A nanobody against a Bacteroidales tetratricopeptide repeat protein

A methionine lies exposed on a helical face of this Bacteroidales tetratricopeptide repeat protein, in a hydrophobic patch bordered by charged and polar side chains.

Target sequence: MTLPTEITHLIDKNEIEEAIVAITRLIENSHDNACLFFERGRLFWRLERRRDAISDYARAAELDPSSPAAEALEQAMTIMQFYDKSRYNP

Starting nanobody, numbered sequentially rather than by an antibody scheme: QVQLVEYGGGSVQAGGYLRLSCVASGSTISNYGPGWYRQAPGKERELVASIYPGDVTRYADSVKGRFTISRDNAKNTVYLQMNSLKPEDTAVYYCAATRYSRGRQDYWGQGTQVTVSS

Predicted starting complex, target first:
């Protein structure tokens, strides 16, 4: 599944927060779409909102075990554990 | 590689509470994004709650506001506090951990029975 053109346009213009708002509205209308959670998670990660990204990646992996969000989640968890162990928890 | 053991199951009346513990050995539980699953007779196993680094928690809609997942990394233990129990919460509860690298691998405990009577 690909994102709607208006959302990919926002991402191309580096309007990431606006893209997140737009994806959130799509999620409100399709609560079980793993692709939307994965894509929003990627945008959260790009903004260094690591906890929000993990929550979205986890949801995407719950909805679709074959989603690329599963690998993304593991990578995010590894990075977050480093912050936890070093006591730098942003 | 990780071994999981559940504790704390039992029988309670509706409206009651239980606290489940999952003690891990062989590896650090937080490396795996651990969670609790349950399976009632004749039903498929379903996710109840999961906890990820940074204390990111996720809950099934059916338990939100009643169940709380938590962890104690020093004890390599994950907990599930179950409040306001209902008969439909009756199930075998499993602690699980998932390793995503090298393909998805799920590690499961033996399960602990929770029975909620009317």
């Amino acid at each position: 599944m690909t994102l709607p053109t208006e959302i990919t346009h926002l991402i191309d213009k580096n309007e990431i927060e606006e893209a997140i708002v737009a994806i959130t509205r799509l999620i409100e209308n399709s609560h079980d779409n793993a692709c939307l959670f994965f894509e929003r998670g990627r945008l959260f990660w790009r903004l260094e909102r690591r906890r929000d990204a993990i929550s979205d990646y986890a949801r995407a992996a719950e909805l679709d075990p074959s989603s690329p969000a599963a690998e993304a989640l593991e990578q995010a968890m590894t990075i977050m554990q480093f912050y936890d162990k070093s006591r730098y928890n942003p | 590689q990780v071994q999981l053991v559940e504790y704390g199951g039992g029988s309670v009346q509706a409206g009651g509470y239980l606290r489940l513990s999952c003690v891990a050995s062989g590896s650090t539980i937080s490396n795996y994004g651990p969670g609790w699953y349950r399976q009632a007779p004749g039903k498929e196993r379903e996710l109840v709650a999961s906890i990820y680094p940074g204390d990111v928690t996720r809950y099934a809609d059916s338990v939100k506001g009643r169940f709380t997942i938590s962890r104690d990394n020093a004890k390599n233990t994950v907990y599930l506090q179950m409040n306001s129990l209902k008969p439909e919460d009756t199930a075998v509860y499993y602690c699980a951990a998932t390793r995503y690298s090298r393909g998805r691998q799920d590690y499961w405990g033996q399960g602990t029975q929770v029975t909620v009577s009317s």

That methionine, Met77, meets Tyr52 and Pro53 of the binder's CDR2 loop, while CDR1 reaches target Gln81 and CDR3 reaches target Glu74. All structures and outcomes here are computed predictions, unconfirmed by experiment. Each candidate carries substitutions in the binder and is compared with the working design, the best so far.

1. Serine 30 to arginine is paired with arginine 58 to isoleucine. In CDR1, the Ser30 backbone hydrogen-bonds to target Gln81; in CDR2, Arg58 lies against target Ala58 and Arg59 and forms a salt bridge with Glu62. The candidate ranks lower. No reliable pose emerges, so contacts cannot explain the loss.

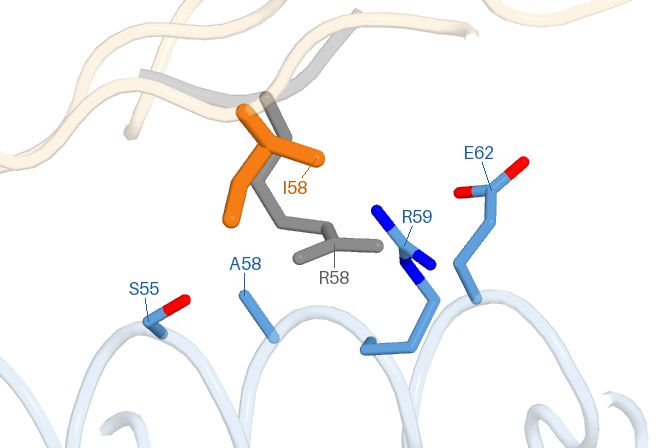
Arginine 58 to isoleucine near target Ala58, Arg59 and Glu62, with the old side chain gray, the new one orange and the target's residues blue. In every panel, a dashed line is a polar contact in that particular model; the description keeps to bonds found in a majority of the models.

2. Threonine 98 to isoleucine and aspartate 106 to threonine alter CDR3 residues that have no lasting contact with the target. The predicted effect is positive, and both enter the working design. Neither new residue engages the target, so the benefit may be indirect, perhaps through loop shape.

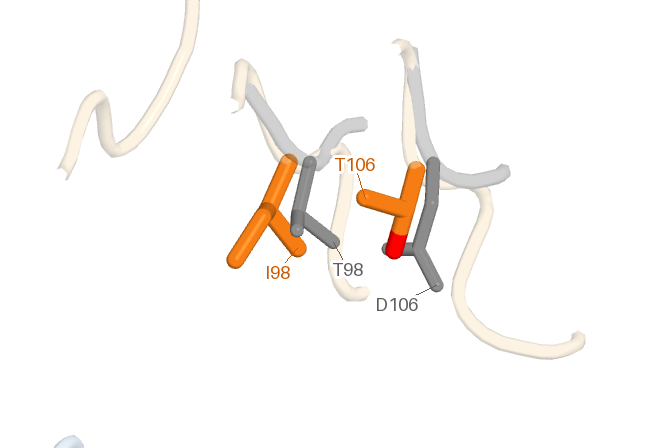
Threonine 98 to isoleucine and aspartate 106 to threonine, with no target residue close enough to draw.

3. Arginine 58 to lysine accompanies tyrosine 100 to phenylalanine. Arg58 pairs with target Glu62, and Tyr100 in CDR3 rests on target Ala61, Ala70, Leu73 and Met77. The combination is predicted to be deleterious. Lys58 keeps the salt bridge but loses its packing, while Phe100 gains a backbone hydrogen bond to target Glu74 but leaves Ala61 and Met77. Thinner packing at either position may be responsible.

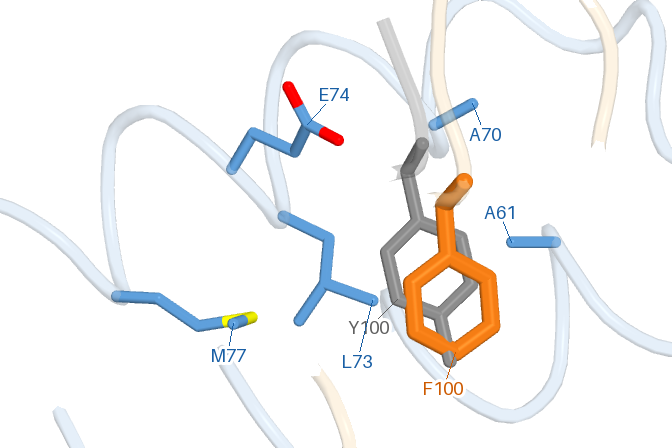
Tyrosine 100 to phenylalanine beside target Ala61, Ala70, Leu73, Glu74 and Met77.

4. Glycine 33 to alanine in CDR1 comes with glutamine 105 to lysine in CDR3. Gly33 grazes target Met77, and Gln105 has no steady partner. This candidate ranks lower. Ala33 now presses against Met77, while Lys105 stays free. The added methyl may crowd the interface, although its effect is not isolated.

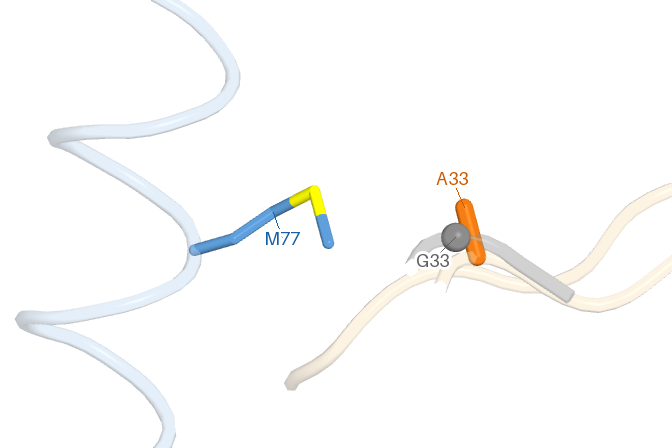
Glycine 33 to alanine beside target Met77.

5. Serine 30 to alanine and tyrosine 100 to leucine change, respectively, a backbone partner of target Gln81 and the ring covering target Ala61, Ala70, Leu73 and Met77. The predicted effect is strongly negative. The binder cannot be placed with confidence. Since alanine retains the backbone groups, losing the broad ring seems the likelier cause.

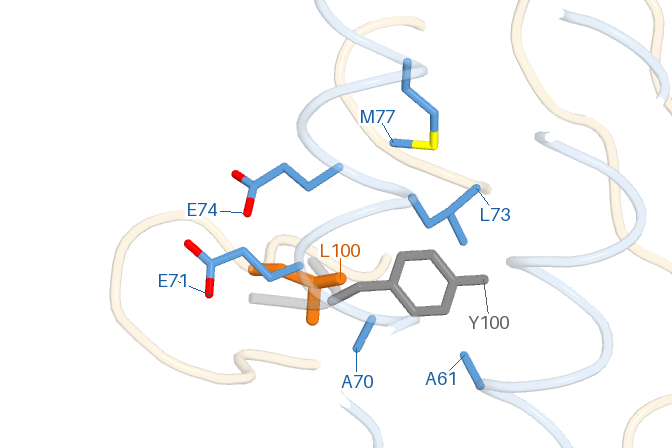
Tyrosine 100 to leucine among target Ala61, Ala70, Leu73 and Met77.

6. Asparagine 31 to histidine is combined with aspartate 55 to tryptophan. Asn31 in CDR1 brushes target Met77 and Gln81, whereas Asp55 in CDR2 holds no consistent contact. The pair ranks far lower and yields no dependable pose. A bulky indole might disturb the CDR2 turn, but the histidine could also contribute.

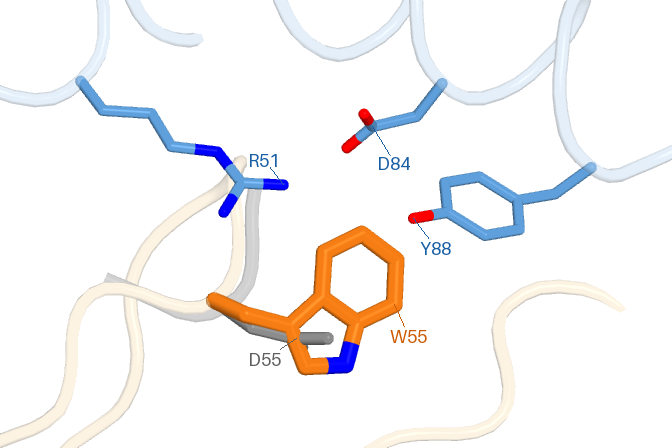
Aspartate 55 to tryptophan near target Arg51, Asp84 and Tyr88.

7. Proline 53 to glutamine replaces a CDR2 ring seated on target Met77, Met80 and Gln81. This substitution is predicted to be strongly deleterious. The modelled complex becomes uncertain. Proline probably supplies both a compact nonpolar surface and a backbone restraint, and flexible, polar glutamine offers neither.

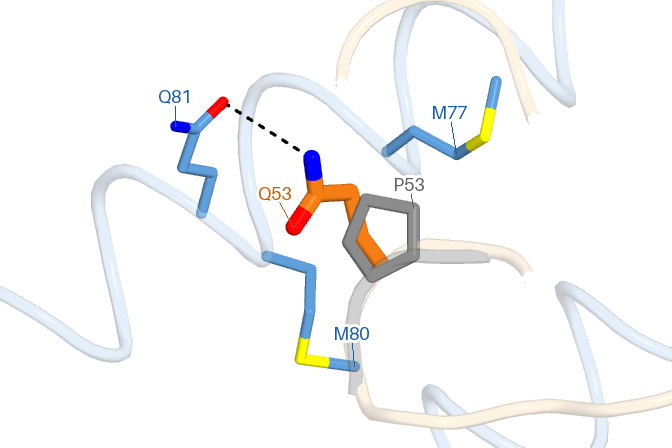
Proline 53 to glutamine against target Met77, Met80 and Gln81.

8. Tyrosine 32 to histidine joins glycine 54 to arginine. Tyr32 in CDR1 skims target Met77, and the Gly54 backbone in CDR2 hydrogen-bonds to target Arg51. The candidate ranks much lower, without a trustworthy pose. Arginine may strain a turn suited to glycine or repel Arg51, though the two substitutions are not separated.

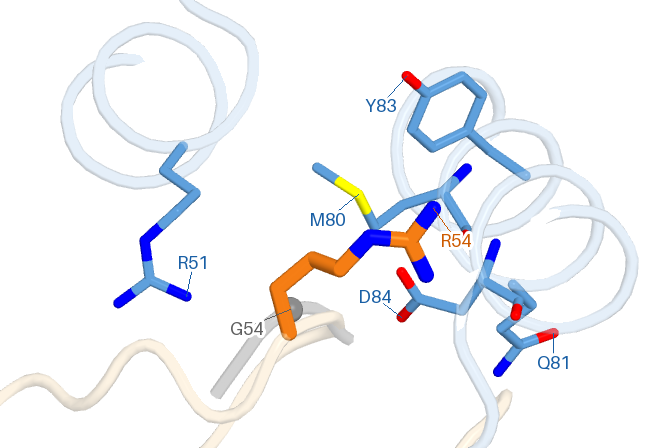
Glycine 54 to arginine, overlaid on the earlier pose, near target Arg51, Met80 and Asp84.

9. Tyrosine 32 to tryptophan is tried with serine 101 to arginine. Tyr32 lightly meets target Met77; Ser101 in CDR3 contacts target Glu71 and hydrogen-bonds to Glu74 through both backbone and side chain. The predicted effect is negative. Trp32 has no steady contact, and Arg101 only grazes Glu74. Binder Asn31 settles against target Gln81, but Ser30 loses its bond there. A small hydroxyl may fit this acidic edge better than a long cation.

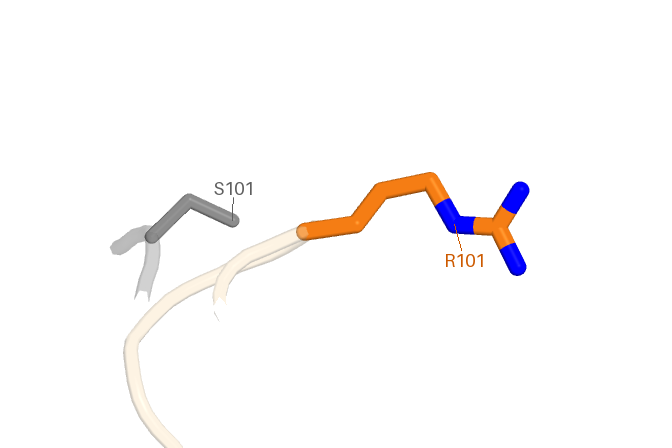
Serine 101 to arginine, with the old binder overlaid on the new pose and no target residue close enough to draw.

10. Asparagine 31 to lysine and proline 53 to phenylalanine affect two neighbors of target Met77 and Gln81, the first glancing, the second closely fitted and also touching Met80. Together they rank far lower. No convincing pose is found. If phenylalanine is the cause, hydrophobicity alone cannot replace proline's size and rigidity.

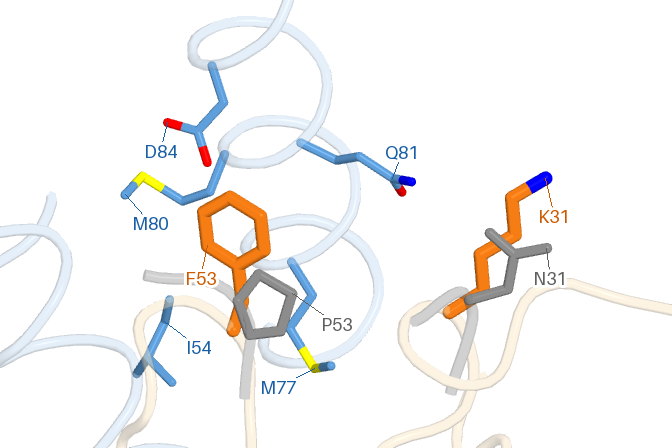
Proline 53 to phenylalanine and asparagine 31 to lysine near target Met77, Met80 and Gln81.

11. Asparagine 31 to aspartate puts a charge on a residue in faint contact with target Met77 and Gln81. It is predicted to be neutral and is not retained. Asp31 hydrogen-bonds to Gln81, a gain perhaps offset by the cost of removing water from a carboxylate.

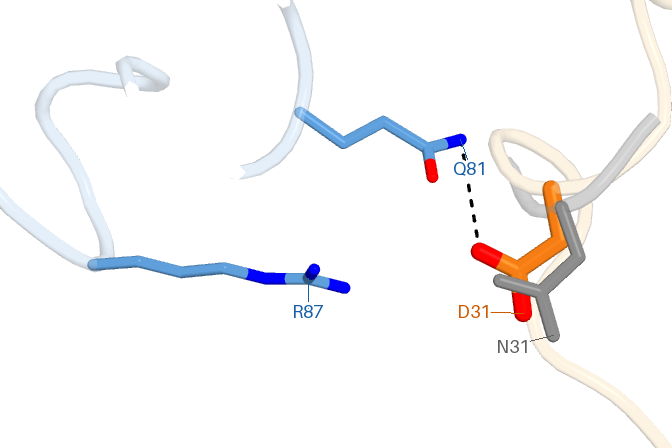
Asparagine 31 to aspartate beside target Gln81 and Arg87.

12. Tyrosine 52 to aspartate and aspartate 55 to glutamate both fall in CDR2. Tyr52 covers target Ile54, Ala58, Leu73 and Met77, while Asp55 lacks a regular partner. The predicted effect is large and negative. Although the pose is unresolved, replacing an aromatic ring with a charge on this hydrophobic patch is the more plausible cause.

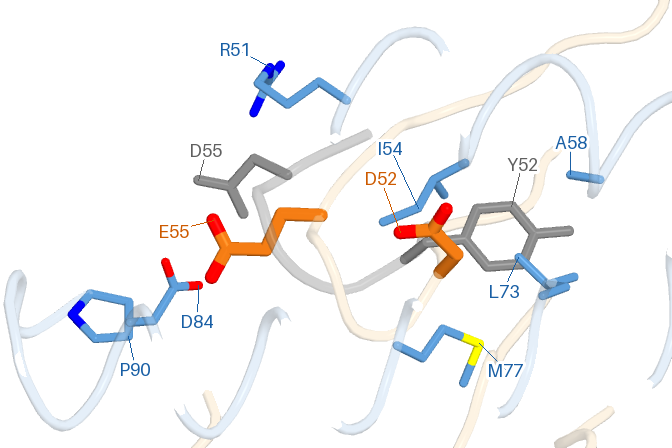
Tyrosine 52 to aspartate and aspartate 55 to glutamate, overlaid on the earlier pose, near target Arg51, Ile54, Leu73 and Met77.

13. Arginine 58 to leucine removes a side chain that pairs with target Glu62 but sits near the like charge of target Arg59. The candidate ranks higher and becomes the working design. Leu58 nestles against target Ala58 and Arg59. In the binder, framework Tyr37 now touches and hydrogen-bonds to Glu62, and the Tyr59 backbone bonds to Arg59, although Ser101 loses its side-chain bond to target Glu74. Leucine probably relieves repulsion while Glu62 finds another partner. Isoleucine also removed the charge in candidate 1, so its different branching or the accompanying Arg30 may explain that loss.

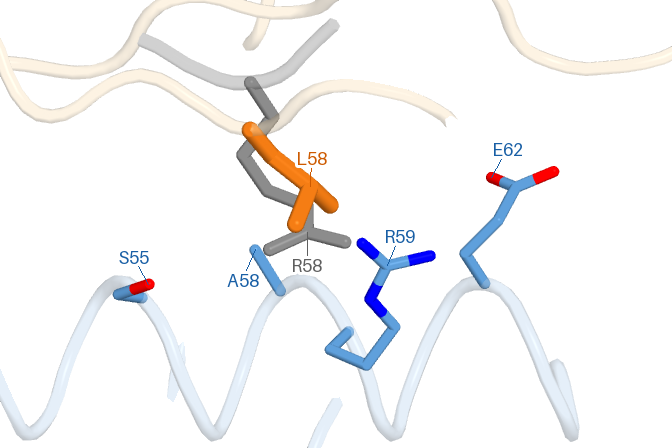
Arginine 58 to leucine beside target Ala58, Arg59 and Glu62.

14. Tyrosine 100 to tryptophan enlarges a residue that contacts target Ala61, Ala70, Leu73, Glu74 and Met77 and bonds to Glu74 through its backbone. The substitution is predicted to be deleterious. Trp100 loses both that bond and the Met77 contact, suggesting that the larger ring sits less well.

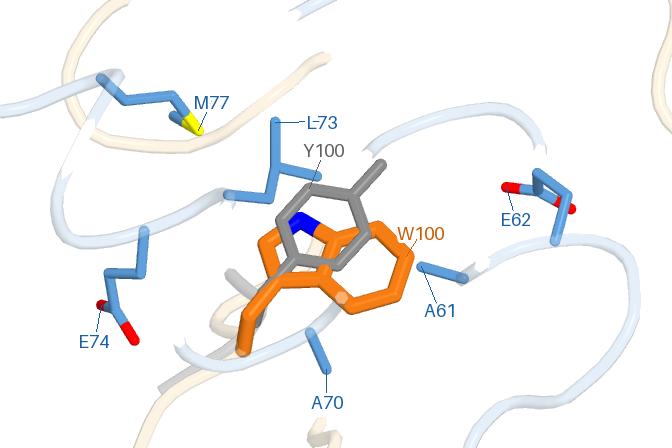
Tyrosine 100 to tryptophan among target Ala61, Ala70, Leu73, Glu74 and Met77.

15. Proline 53 to alanine trims the residue lying on target Met77, Met80 and Gln81. The result ranks lower. Ala53 keeps both methionines but loses Gln81, and binder Tyr59 no longer bonds to target Arg59. The loss is milder than with glutamine, consistent with a small nonpolar group partly standing in for proline.

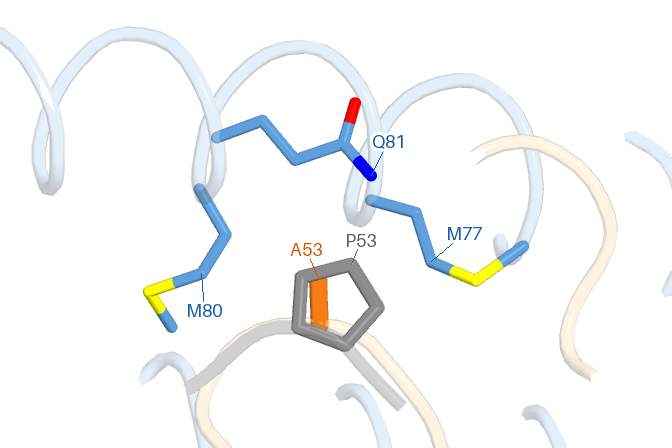
Proline 53 to alanine against target Met77, Met80 and Gln81.

16. Threonine 57 to glycine is coupled with arginine 104 to isoleucine. Thr57 in CDR2 just reaches target Ser55, and Arg104 in CDR3 forms a salt bridge with target Glu62. The pair is predicted to be strongly deleterious. No reliable pose remains; the missing charge, a looser CDR2 backbone or both could account for this.

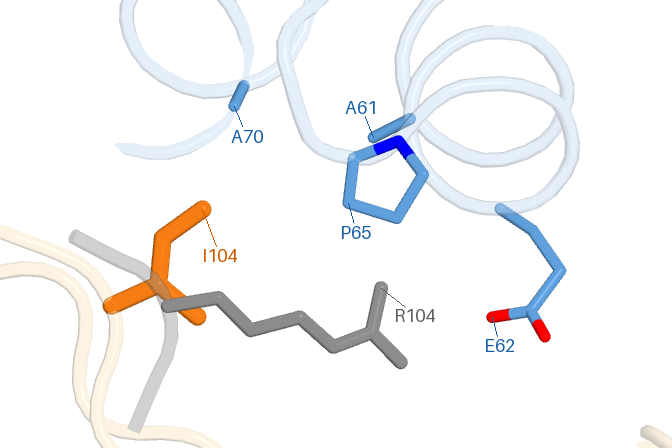
Arginine 104 to isoleucine, overlaid on the earlier pose, near target Ala61, Glu62 and Pro65.

17. Threonine 57 to serine and arginine 104 to serine revisit the same contacts with target Ser55 and Glu62. The candidate ranks far lower. Neither serine holds the target. Binder Tyr37 loses its packing against Glu62, and Tyr100 loses target Met77 and its backbone bond to Glu74. The salt bridge may anchor CDR3, although position 57 again changes alongside it.

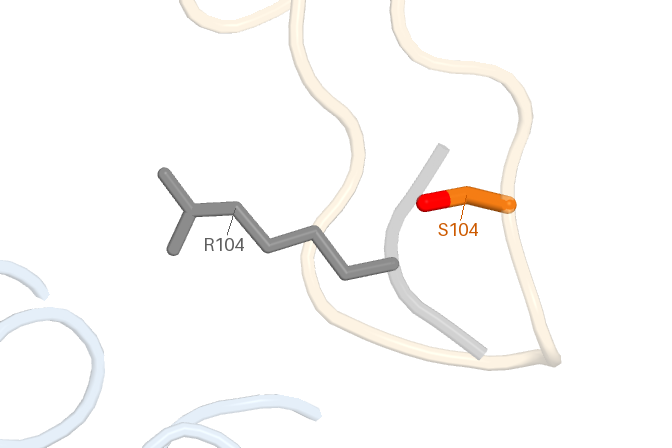
Arginine 104 to serine, with the old binder overlaid on the new pose and no target residue close enough to draw.

18. Asparagine 31 to serine is paired with glutamine 105 to lysine. Asn31 only brushes target Gln81, and Gln105 has no stable contact. The pair is predicted to be beneficial, and both are kept. Ser31 lightly touches target Glu74, Met77 and Gln81, while Lys105 remains free. Binder Arg104 gains a hydrogen bond to the backbone of target Ala61, and binder Tyr59 loses its bond to target Arg59. A subtle reseating may explain the gain, which cannot be assigned to either substitution alone.

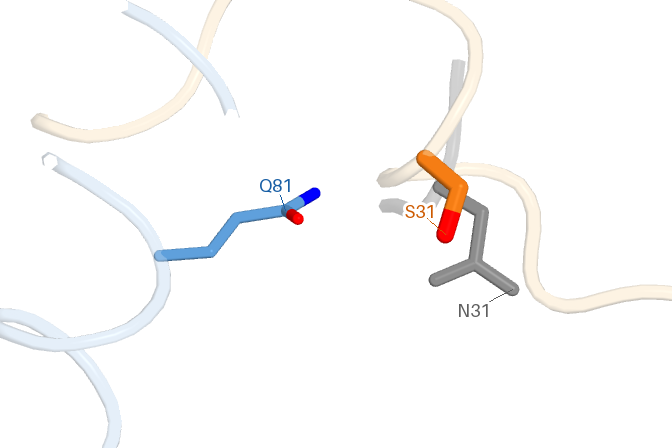
Asparagine 31 to serine beside target Gln81.

Candidate 18 is the best overall and ranks far higher than the start, with a confidently predicted interface. It carries Ser31, Leu58, Ile98, Lys105 and Thr106.

Final sequence: QVQLVEYGGGSVQAGGYLRLSCVASGSTISSYGPGWYRQAPGKERELVASIYPGDVTLYADSVKGRFTISRDNAKNTVYLQMNSLKPEDTAVYYCAAIRYSRGRKTYWGQGTQVTVSS

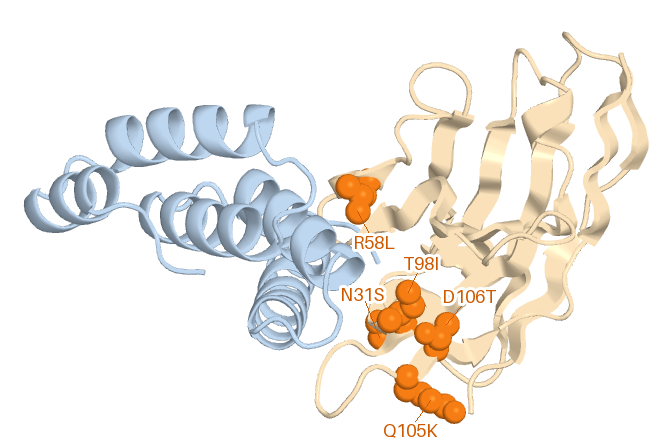
The final complex, with the target pale blue, the binder pale orange and the side chains that differ from the start as orange spheres.

The predictions favor a binder that covers the target's hydrophobic patch with closely fitting rings: Tyr52 on Ile54, Ala58 and Leu73, Pro53 on Met77 and Met80, and Tyr100 spanning Ala61 to Met77. Binder Val56 extends this cover. Small residues suit the rim, where binder Ser30 bonds through its backbone to target Gln81, Gly54 does so to Arg51 and Asp84, and Ser101 lies against Glu71 and Glu74.

Among the target's charges, the predictions favor leucine at binder position 58 beside Arg59, with binder Tyr37 and Arg104 serving Glu62. They disfavor replacing Pro53 or enlarging Tyr100. On the less certain evidence of paired substitutions, they also disfavor a charge at binder position 52, leucine at 100, bulky residues at 54, 55 or 101, and the loss of Arg104.